# Fitting a nanobody to an acidic surface of a CdiI immunity protein

A surface rich in carboxylates poses a chemical problem: its charged groups are well solvated, and a binder must compensate for the water it displaces. The site examined here, on a CdiI immunity protein domain-containing protein from Actinomycetes, mixed such acidic residues with aromatic rings across helices and loops.

Target sequence: MIRDQVREFVRLGCPLPSEQDNSEEGDEAFDEMERALHAIEKPVTDEEARLLVTCFGDDDCFGLAWTLLHLVESAPSPVVTSRPADDANTWISRLWMRYQNSLAG

Starting nanobody (VHH) sequence: QVQLQESGGGLVQAGGSLRLSCAASGRTASKIAIGWFRQAPGKEREFVTAISASAGTTNYADSVKGRFTISRDNAKNTAYLQMNSLKPEDTAVYYCAGIRDLWNYEPSDAAYWGQGTQVTVSS

A model of the two together, with the target as the first chain:
């Protein structure tokens, strides 16, 4: 089951916009997307995490990529379960590395 | 780049109120979440509160819930911390910061810091 709050964020902010985009028309869209992301309560389900993990963009998105990463990590099971390619999205590589580090501790 | 400047600190008696301001400037100032941290003498810097860029979401440390209110005015790119019912244990230097995640706020994770403003609460 994917909650309505997760579906709404995906509609608005998948993939997350780049910090390098200078569009002024995007401020209202950015705010709506931010509110939708923040409306998702932790933990997410494994099904939700598999959808959310597809939404990472190219950079930090003013911190929202970290919010998204922490949402994905709140799922009961890890989404990234094998070593990603060297040129994979930085956030996928970060999820992998953080999961590996959690097993070592 | 975003620059942050705090103001409004001072000396106040226990039970009193103060309002701190955090003025943000720079091209992307309207898109960052803003938070407040504080550091008492001999202690580590600790989270107080944060507000999202849209102002739609806030988070408060348990020690200040019900007494402190964060708000922001995006036309001025300024966040405010209203501090009511102040106690001597609220005495600290208060720092505003650019916050990456409202619910995961280690000081090392802050993107930008202000210079700090002293709040002293006398008994």

All structures and binding changes came from a computational model, and none was measured. Residues were numbered sequentially along each chain, not by an antibody scheme. Each mutant was made from, and compared with, the best binder so far, called the working design, and its edits were discarded unless stated otherwise.

## Arg27→Ser + Asp101→Asn

The Arg27→Ser + Asp101→Asn mutant scored below the starting design. In CDR1, Arg27 had only grazed target Glu19 and Asn22, and serine found no steady partner. In CDR3, Asp101 had rested against target Thr67 and hydrogen-bonded to His70, whereas asparagine lay against Trp66 instead. The lost bond may have mattered, but neither edit was isolated.

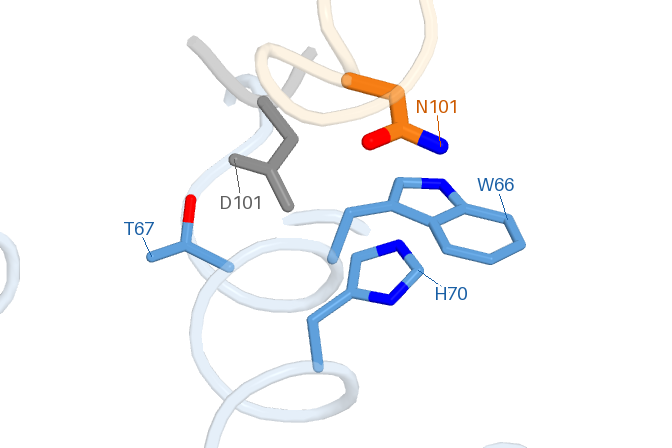
Binder Asp101→Asn is shown with the old side chain in gray, the new in orange, and target Trp66, Thr67 and His70 in blue. These views use one predicted model apiece and draw its polar contacts as dashes; the discussion ignores those that don't recur across predictions.

## Asp101→His + Asn104→Glu

With Asp101→His + Asn104→Glu, the modelled interaction became far weaker. His101 exchanged target Thr67 and His70 for Trp66, while Glu104 kept a hydrogen bond to His70 but no longer packed against it. Binder Arg100 also left target Gly63 and Trp66, suggesting a wider disturbance of CDR3.

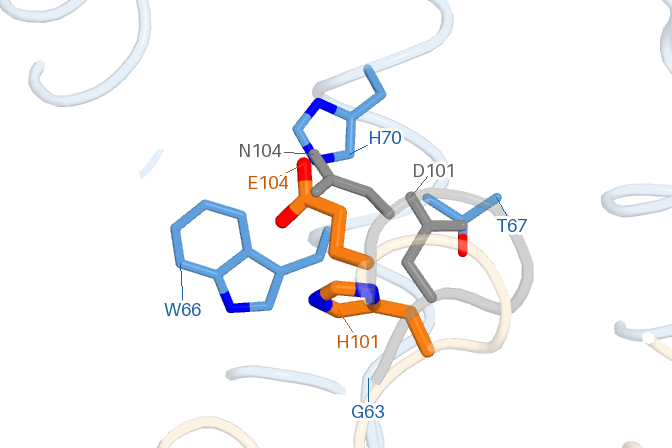
Binder Asp101→His + Asn104→Glu is shown beside target Trp66, Thr67 and His70.

## Lys31→Arg + Trp103→Asn

Lys31→Arg + Trp103→Asn increased predicted affinity, and this mutant became the working design. Like lysine, Arg31 formed a salt bridge with target Asp27 and lay against Phe30 and Phe62, but it added contact with Gly26 and hydrogen bonds to the backbone of Asp21 and Ser23. Its flat guanidinium group can donate bonds in several directions, which plausibly suited this loop. Binder position 103 also switched from target His38 to His70, so either edit could have contributed.

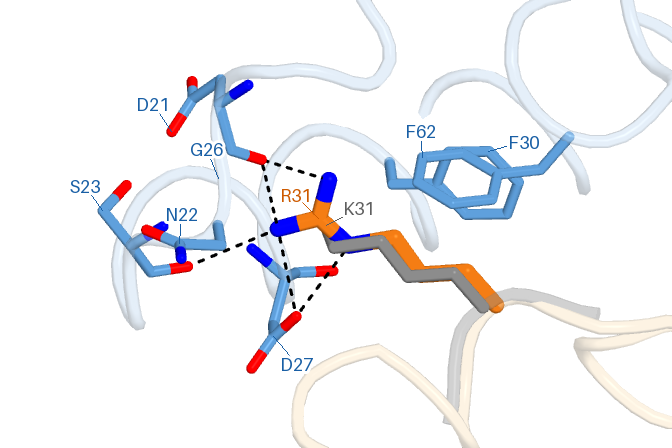
Binder Lys31→Arg is shown among target Asp21, Ser23, Asp27, Phe30 and Phe62.

## Arg31→Ser + Asn103→Tyr

The Arg31→Ser + Asn103→Tyr mutant was far less likely to bind, by the model. It could not be placed reliably on the target, leaving its contacts unknown. Serine was presumably too short to replace the arginine network, although tyrosine might also have fitted poorly near target His70.

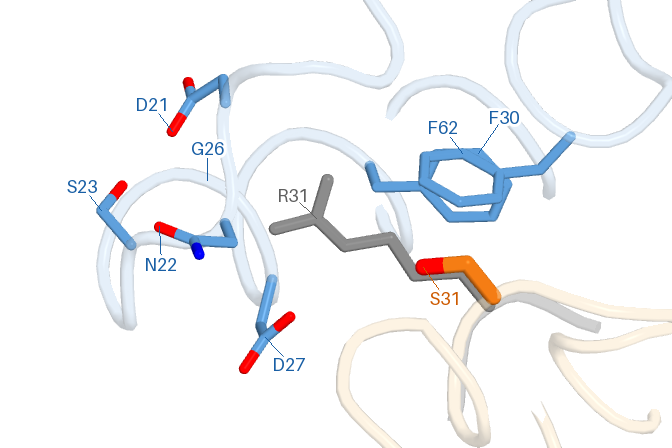
Binder Arg31→Ser is laid onto the earlier design's pose near target Asp21, Ser23 and Asp27.

## Arg100→Tyr + Asp101→Asn

Arg100→Tyr + Asp101→Asn lowered predicted affinity. In the working design, Arg100 formed salt bridges with target Glu19 and Asp60. Tyrosine hydrogen-bonded to Glu19 and packed along Asp60, Phe62 and Gly63, while Asn101 retained the bond to target His70. Neutral packing may have been a poor substitute for charge pairing.

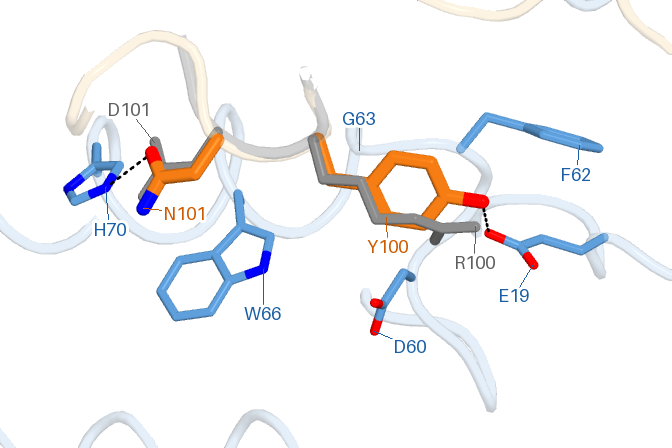
Binder Arg100→Tyr + Asp101→Asn is shown with target Glu19, Asp60, Trp66 and His70.

## Ala53→Ser

Ala53→Ser left predicted affinity essentially unchanged and was not retained. This CDR2 alanine had bonded to target Glu34 through its backbone, whereas serine only brushed Phe30 and Glu34. A new hydrogen bond between binder Thr57 and target His38 may have offset the loss.

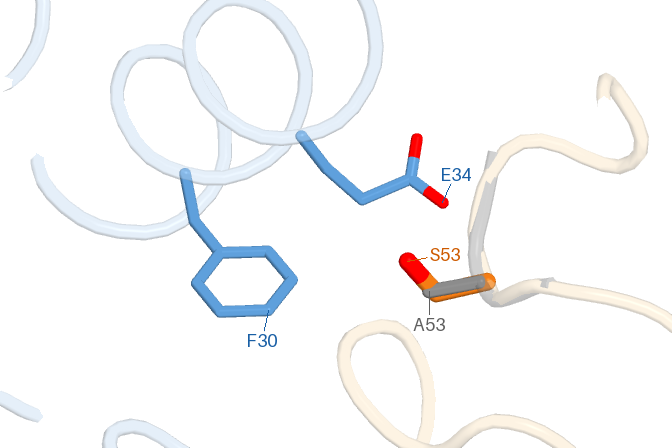
Binder Ala53→Ser is shown beside target Phe30 and Glu34.

## Arg31→Val

The Arg31→Val mutant scored far below the working design, and no dependable complex emerged. As a single edit, it showed how heavily the prediction relied on this position. Valine's short, branched side chain could offer neither a charge to target Asp27 nor hydrogen bonds to the neighbouring loop.

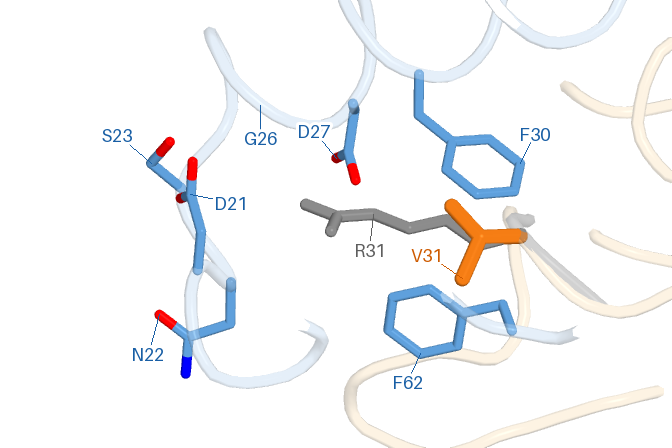
Binder Arg31→Val is superimposed on the earlier design's pose beside target Asp27, Phe30 and Phe62.

## Arg27→Gly

After Arg27→Gly, the modelled interaction weakened. Although peripheral at the start, Arg27 in the working design bonded to the backbone of target Asn22 and Ser23 and paired with Asp27. Glycine kept only a faint contact with Asn22, so the missing polar interactions probably explained the decline.

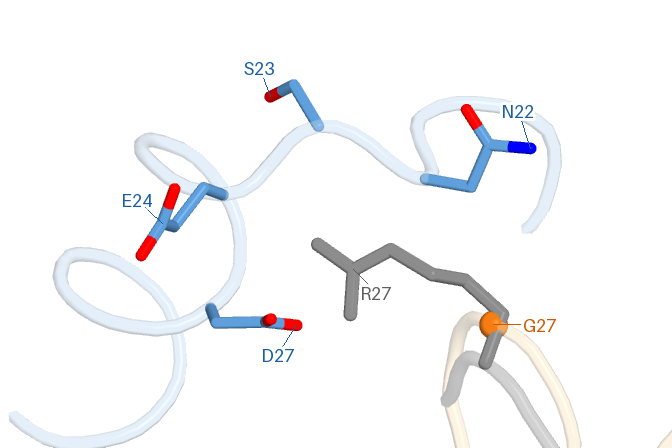
Binder Arg27→Gly is shown with target Asn22, Ser23, Glu24 and Asp27.

## Ser30→Asn + Ser52→Gly

Ser30→Asn + Ser52→Gly sharply decreased predicted affinity and left the binder's placement uncertain. Ser30 had scarcely reached target Asp27, but Ser52 had hydrogen-bonded to target Glu34. Removing that hydroxyl and loosening CDR2 offered one explanation, although an effect of Asn30 could not be excluded.

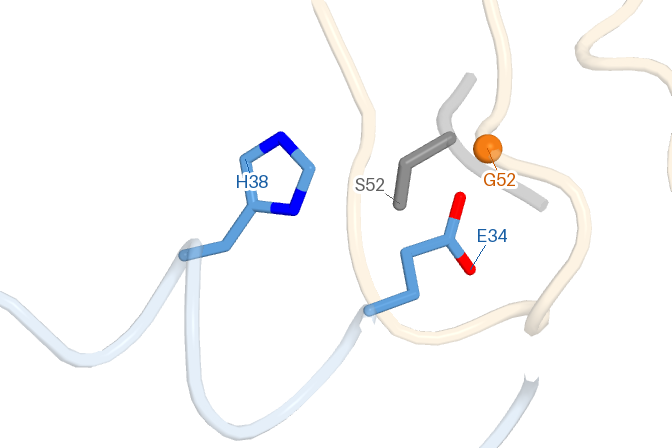
Binder Ser52→Gly is shown near target Glu34 and His38.

## Arg31→Leu

Arg31→Leu made binding far less likely, by the model, and gave no trustworthy pose. Leucine is longer than valine and might have suited target Phe30 and Phe62, yet it too fared badly. Hydrophobic bulk apparently could not replace charge and hydrogen bonding here.

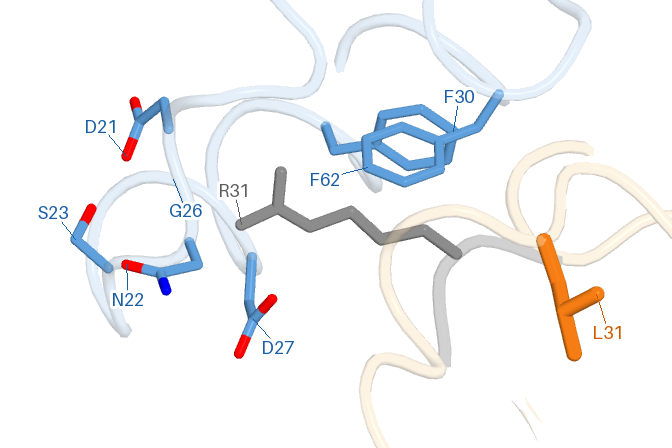
Binder Arg31→Leu is placed on the earlier design's pose among target Asp27, Phe30 and Phe62.

## Thr28→Phe + Arg31→Leu

The Thr28→Phe + Arg31→Leu mutant scored far below the working design. Thr28 had rested against target Asn22 and Phe62, but the new contacts could not be assigned with confidence. Leu31 alone had sufficed for a large loss, and the added aromatic ring did not rescue it.

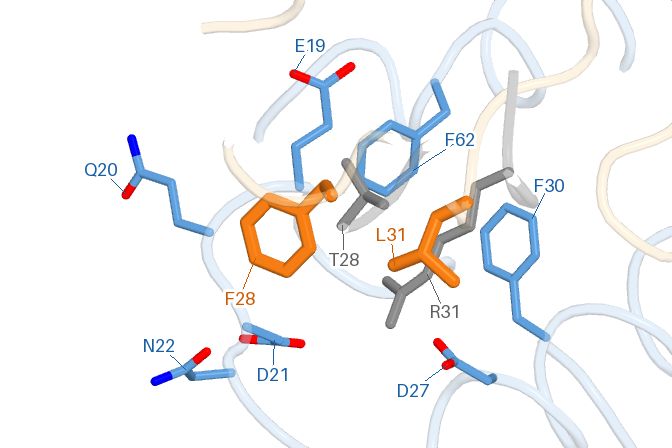
Binder Thr28→Phe + Arg31→Leu is shown with target Asn22, Asp27, Phe30 and Phe62.

## Thr57→Asp + Leu102→Ser

With Thr57→Asp + Leu102→Ser, predicted affinity fell steeply. Both original residues had made only glancing contact with target His38. Asp57 now packed against it and formed a hydrogen bond, while Ser102 skimmed target His38 and Thr67. These contacts did not explain the loss.

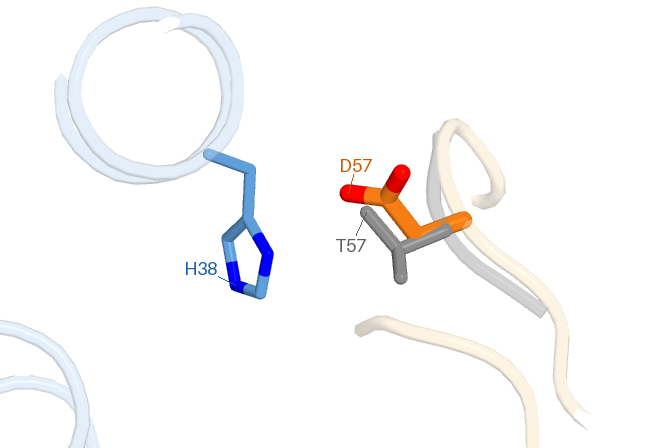
Binder Thr57→Asp is shown beside target His38.

## Ser52→Asn + Ser54→Glu

Ser52→Asn + Ser54→Glu greatly weakened the modelled interaction, and no reliable arrangement was found. Both serines had hydrogen-bonded to target Glu34, and Ser54 had also engaged target Arg35. Glutamate may have been repelled by Glu34, or asparagine may have crowded a space suited to serine.

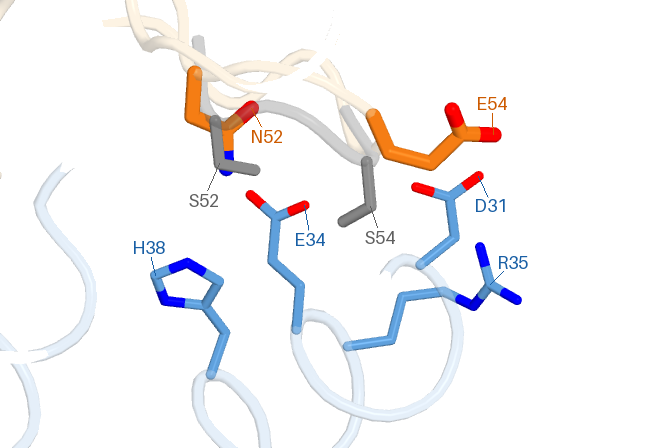
Binder Ser52→Asn + Ser54→Glu is shown with target Asp31, Glu34, Arg35 and His38.

## Ala33→Tyr + Ser54→Val

The Ala33→Tyr + Ser54→Val mutant scored above the working design and replaced it. Ala33 had lacked a steady partner, whereas tyrosine reached target Glu34 and His38 with both packing and hydrogen bonds. Val54 gave up the serine hydroxyl but lay against target Asp31, Glu34 and Arg35, bonding to Glu34 through its backbone.

Further bonds appeared from the binder's Ala55 backbone to target Glu34 and from binder Thr57 to target His38. Together, the edits seemed to fit the binder more closely around this helix, though their separate contributions remained unknown.

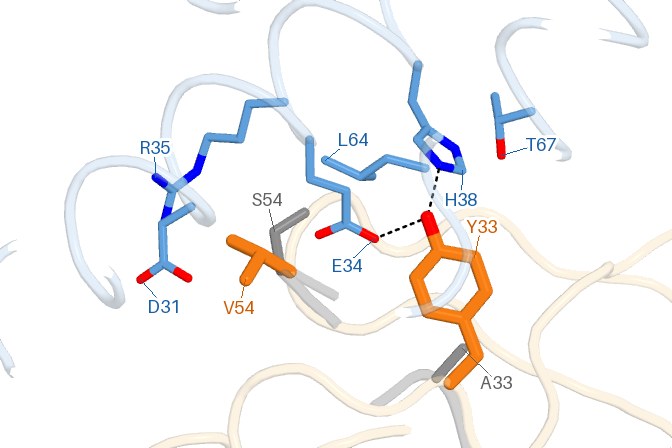
Binder Ala33→Tyr + Ser54→Val is shown against target Asp31, Glu34, Arg35 and His38.

## Ser30→Arg

Ser30→Arg strengthened the modelled interaction and was carried forward. Where serine had hardly touched target Asp27, arginine packed against it and formed salt bridges with both Asp27 and Asp31. These acids lay about one helical turn apart, so a long, positive side chain probably helped by spanning them. Packing by binder Arg27 and Arg31 also shifted.

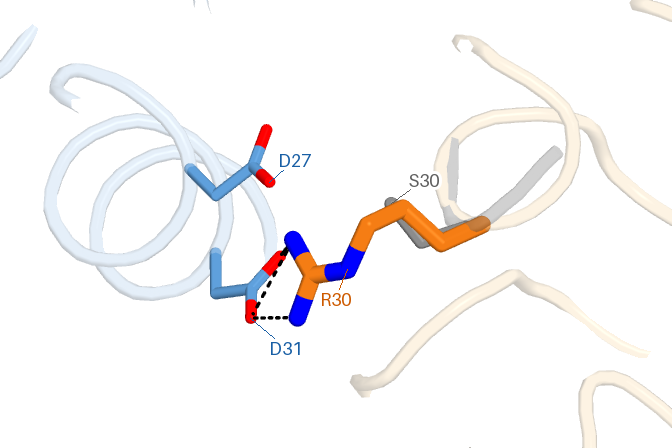
Binder Ser30→Arg is shown with target Asp27 and Asp31.

## Ala53→His + Thr57→Gln

Ala53→His + Thr57→Gln made the nanobody less likely to bind, by the model. His53 preserved the backbone bond to target Glu34, and Gln57 preserved threonine's bonding and packing with target His38. The unchanged contacts gave no reason for the decline.

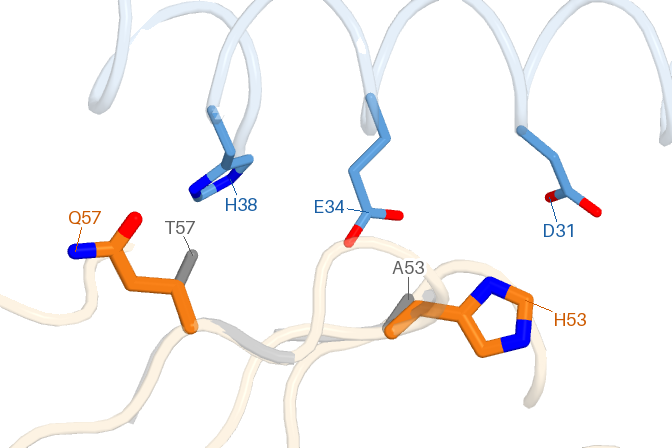
Binder Ala53→His + Thr57→Gln is shown near target Asp31, Glu34 and His38.

## Arg100→Ser + Asp101→Glu

Following Arg100→Ser + Asp101→Glu, predicted affinity decreased. Ser100 lost the salt bridges to target Glu19 and Asp60 and kept only marginal contacts nearby. Glu101 maintained aspartate's interactions with target Trp66 and His70, although binder Asn103 lost its packing on His70. Removal of the arginine seemed the likelier cause, but it was not tested alone.

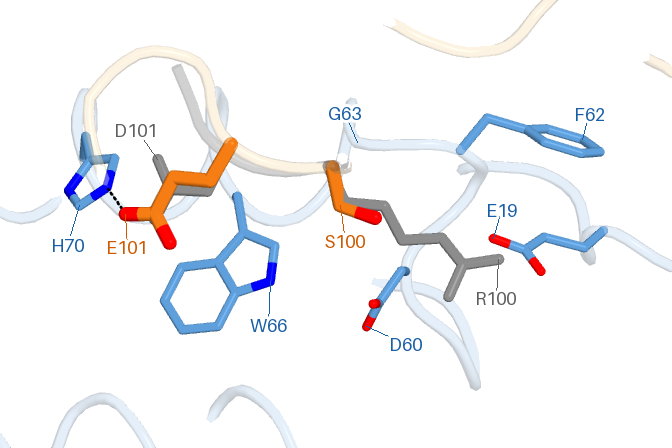
Binder Arg100→Ser + Asp101→Glu is shown with target Glu19, Asp60, Trp66 and His70.

## The final design and the preferences of the site

The best design combined Ser30→Arg + Lys31→Arg + Ala33→Tyr + Ser54→Val + Trp103→Asn. It scored far above the starting nanobody, and its interface was predicted with confidence.

Final sequence: QVQLQESGGGLVQAGGSLRLSCAASGRTARRIYIGWFRQAPGKEREFVTAISAVAGTTNYADSVKGRFTISRDNAKNTAYLQMNSLKPEDTAVYYCAGIRDLNNYEPSDAAYWGQGTQVTVSS

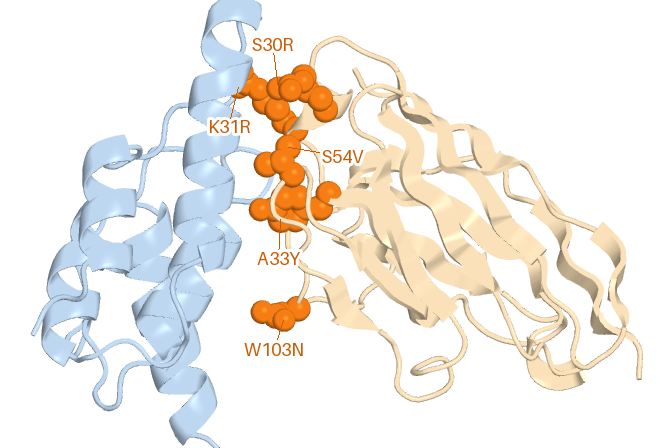
The final complex is shown with the target in pale blue, the binder in pale orange, and side chains that differ from the start as orange spheres.

The predictions favored arginines at binder positions 27, 30 and 31, facing target Glu24, Asp27, Asp31 and the adjoining loop backbone. Single edits supported each of these. They also favored Arg100 opposite target Glu19 and Asp60, and Asp101 beside target His70, although that evidence came from paired edits.

Around target Glu34 and His38, the preferred binder combined a hydrogen-bonding aromatic residue, Tyr33, with a compact CDR2: hydroxyls at Ser52 and Thr57, modest nonpolar bulk at Val54, and backbone groups available to Glu34.

The predictions argued most firmly against uncharged replacements for binder Arg31. They also disfavored removing Arg27, and the paired edits that replaced Ser52 or Arg100 or introduced acids into CDR2. An added hydrogen bond did not by itself ensure higher predicted affinity.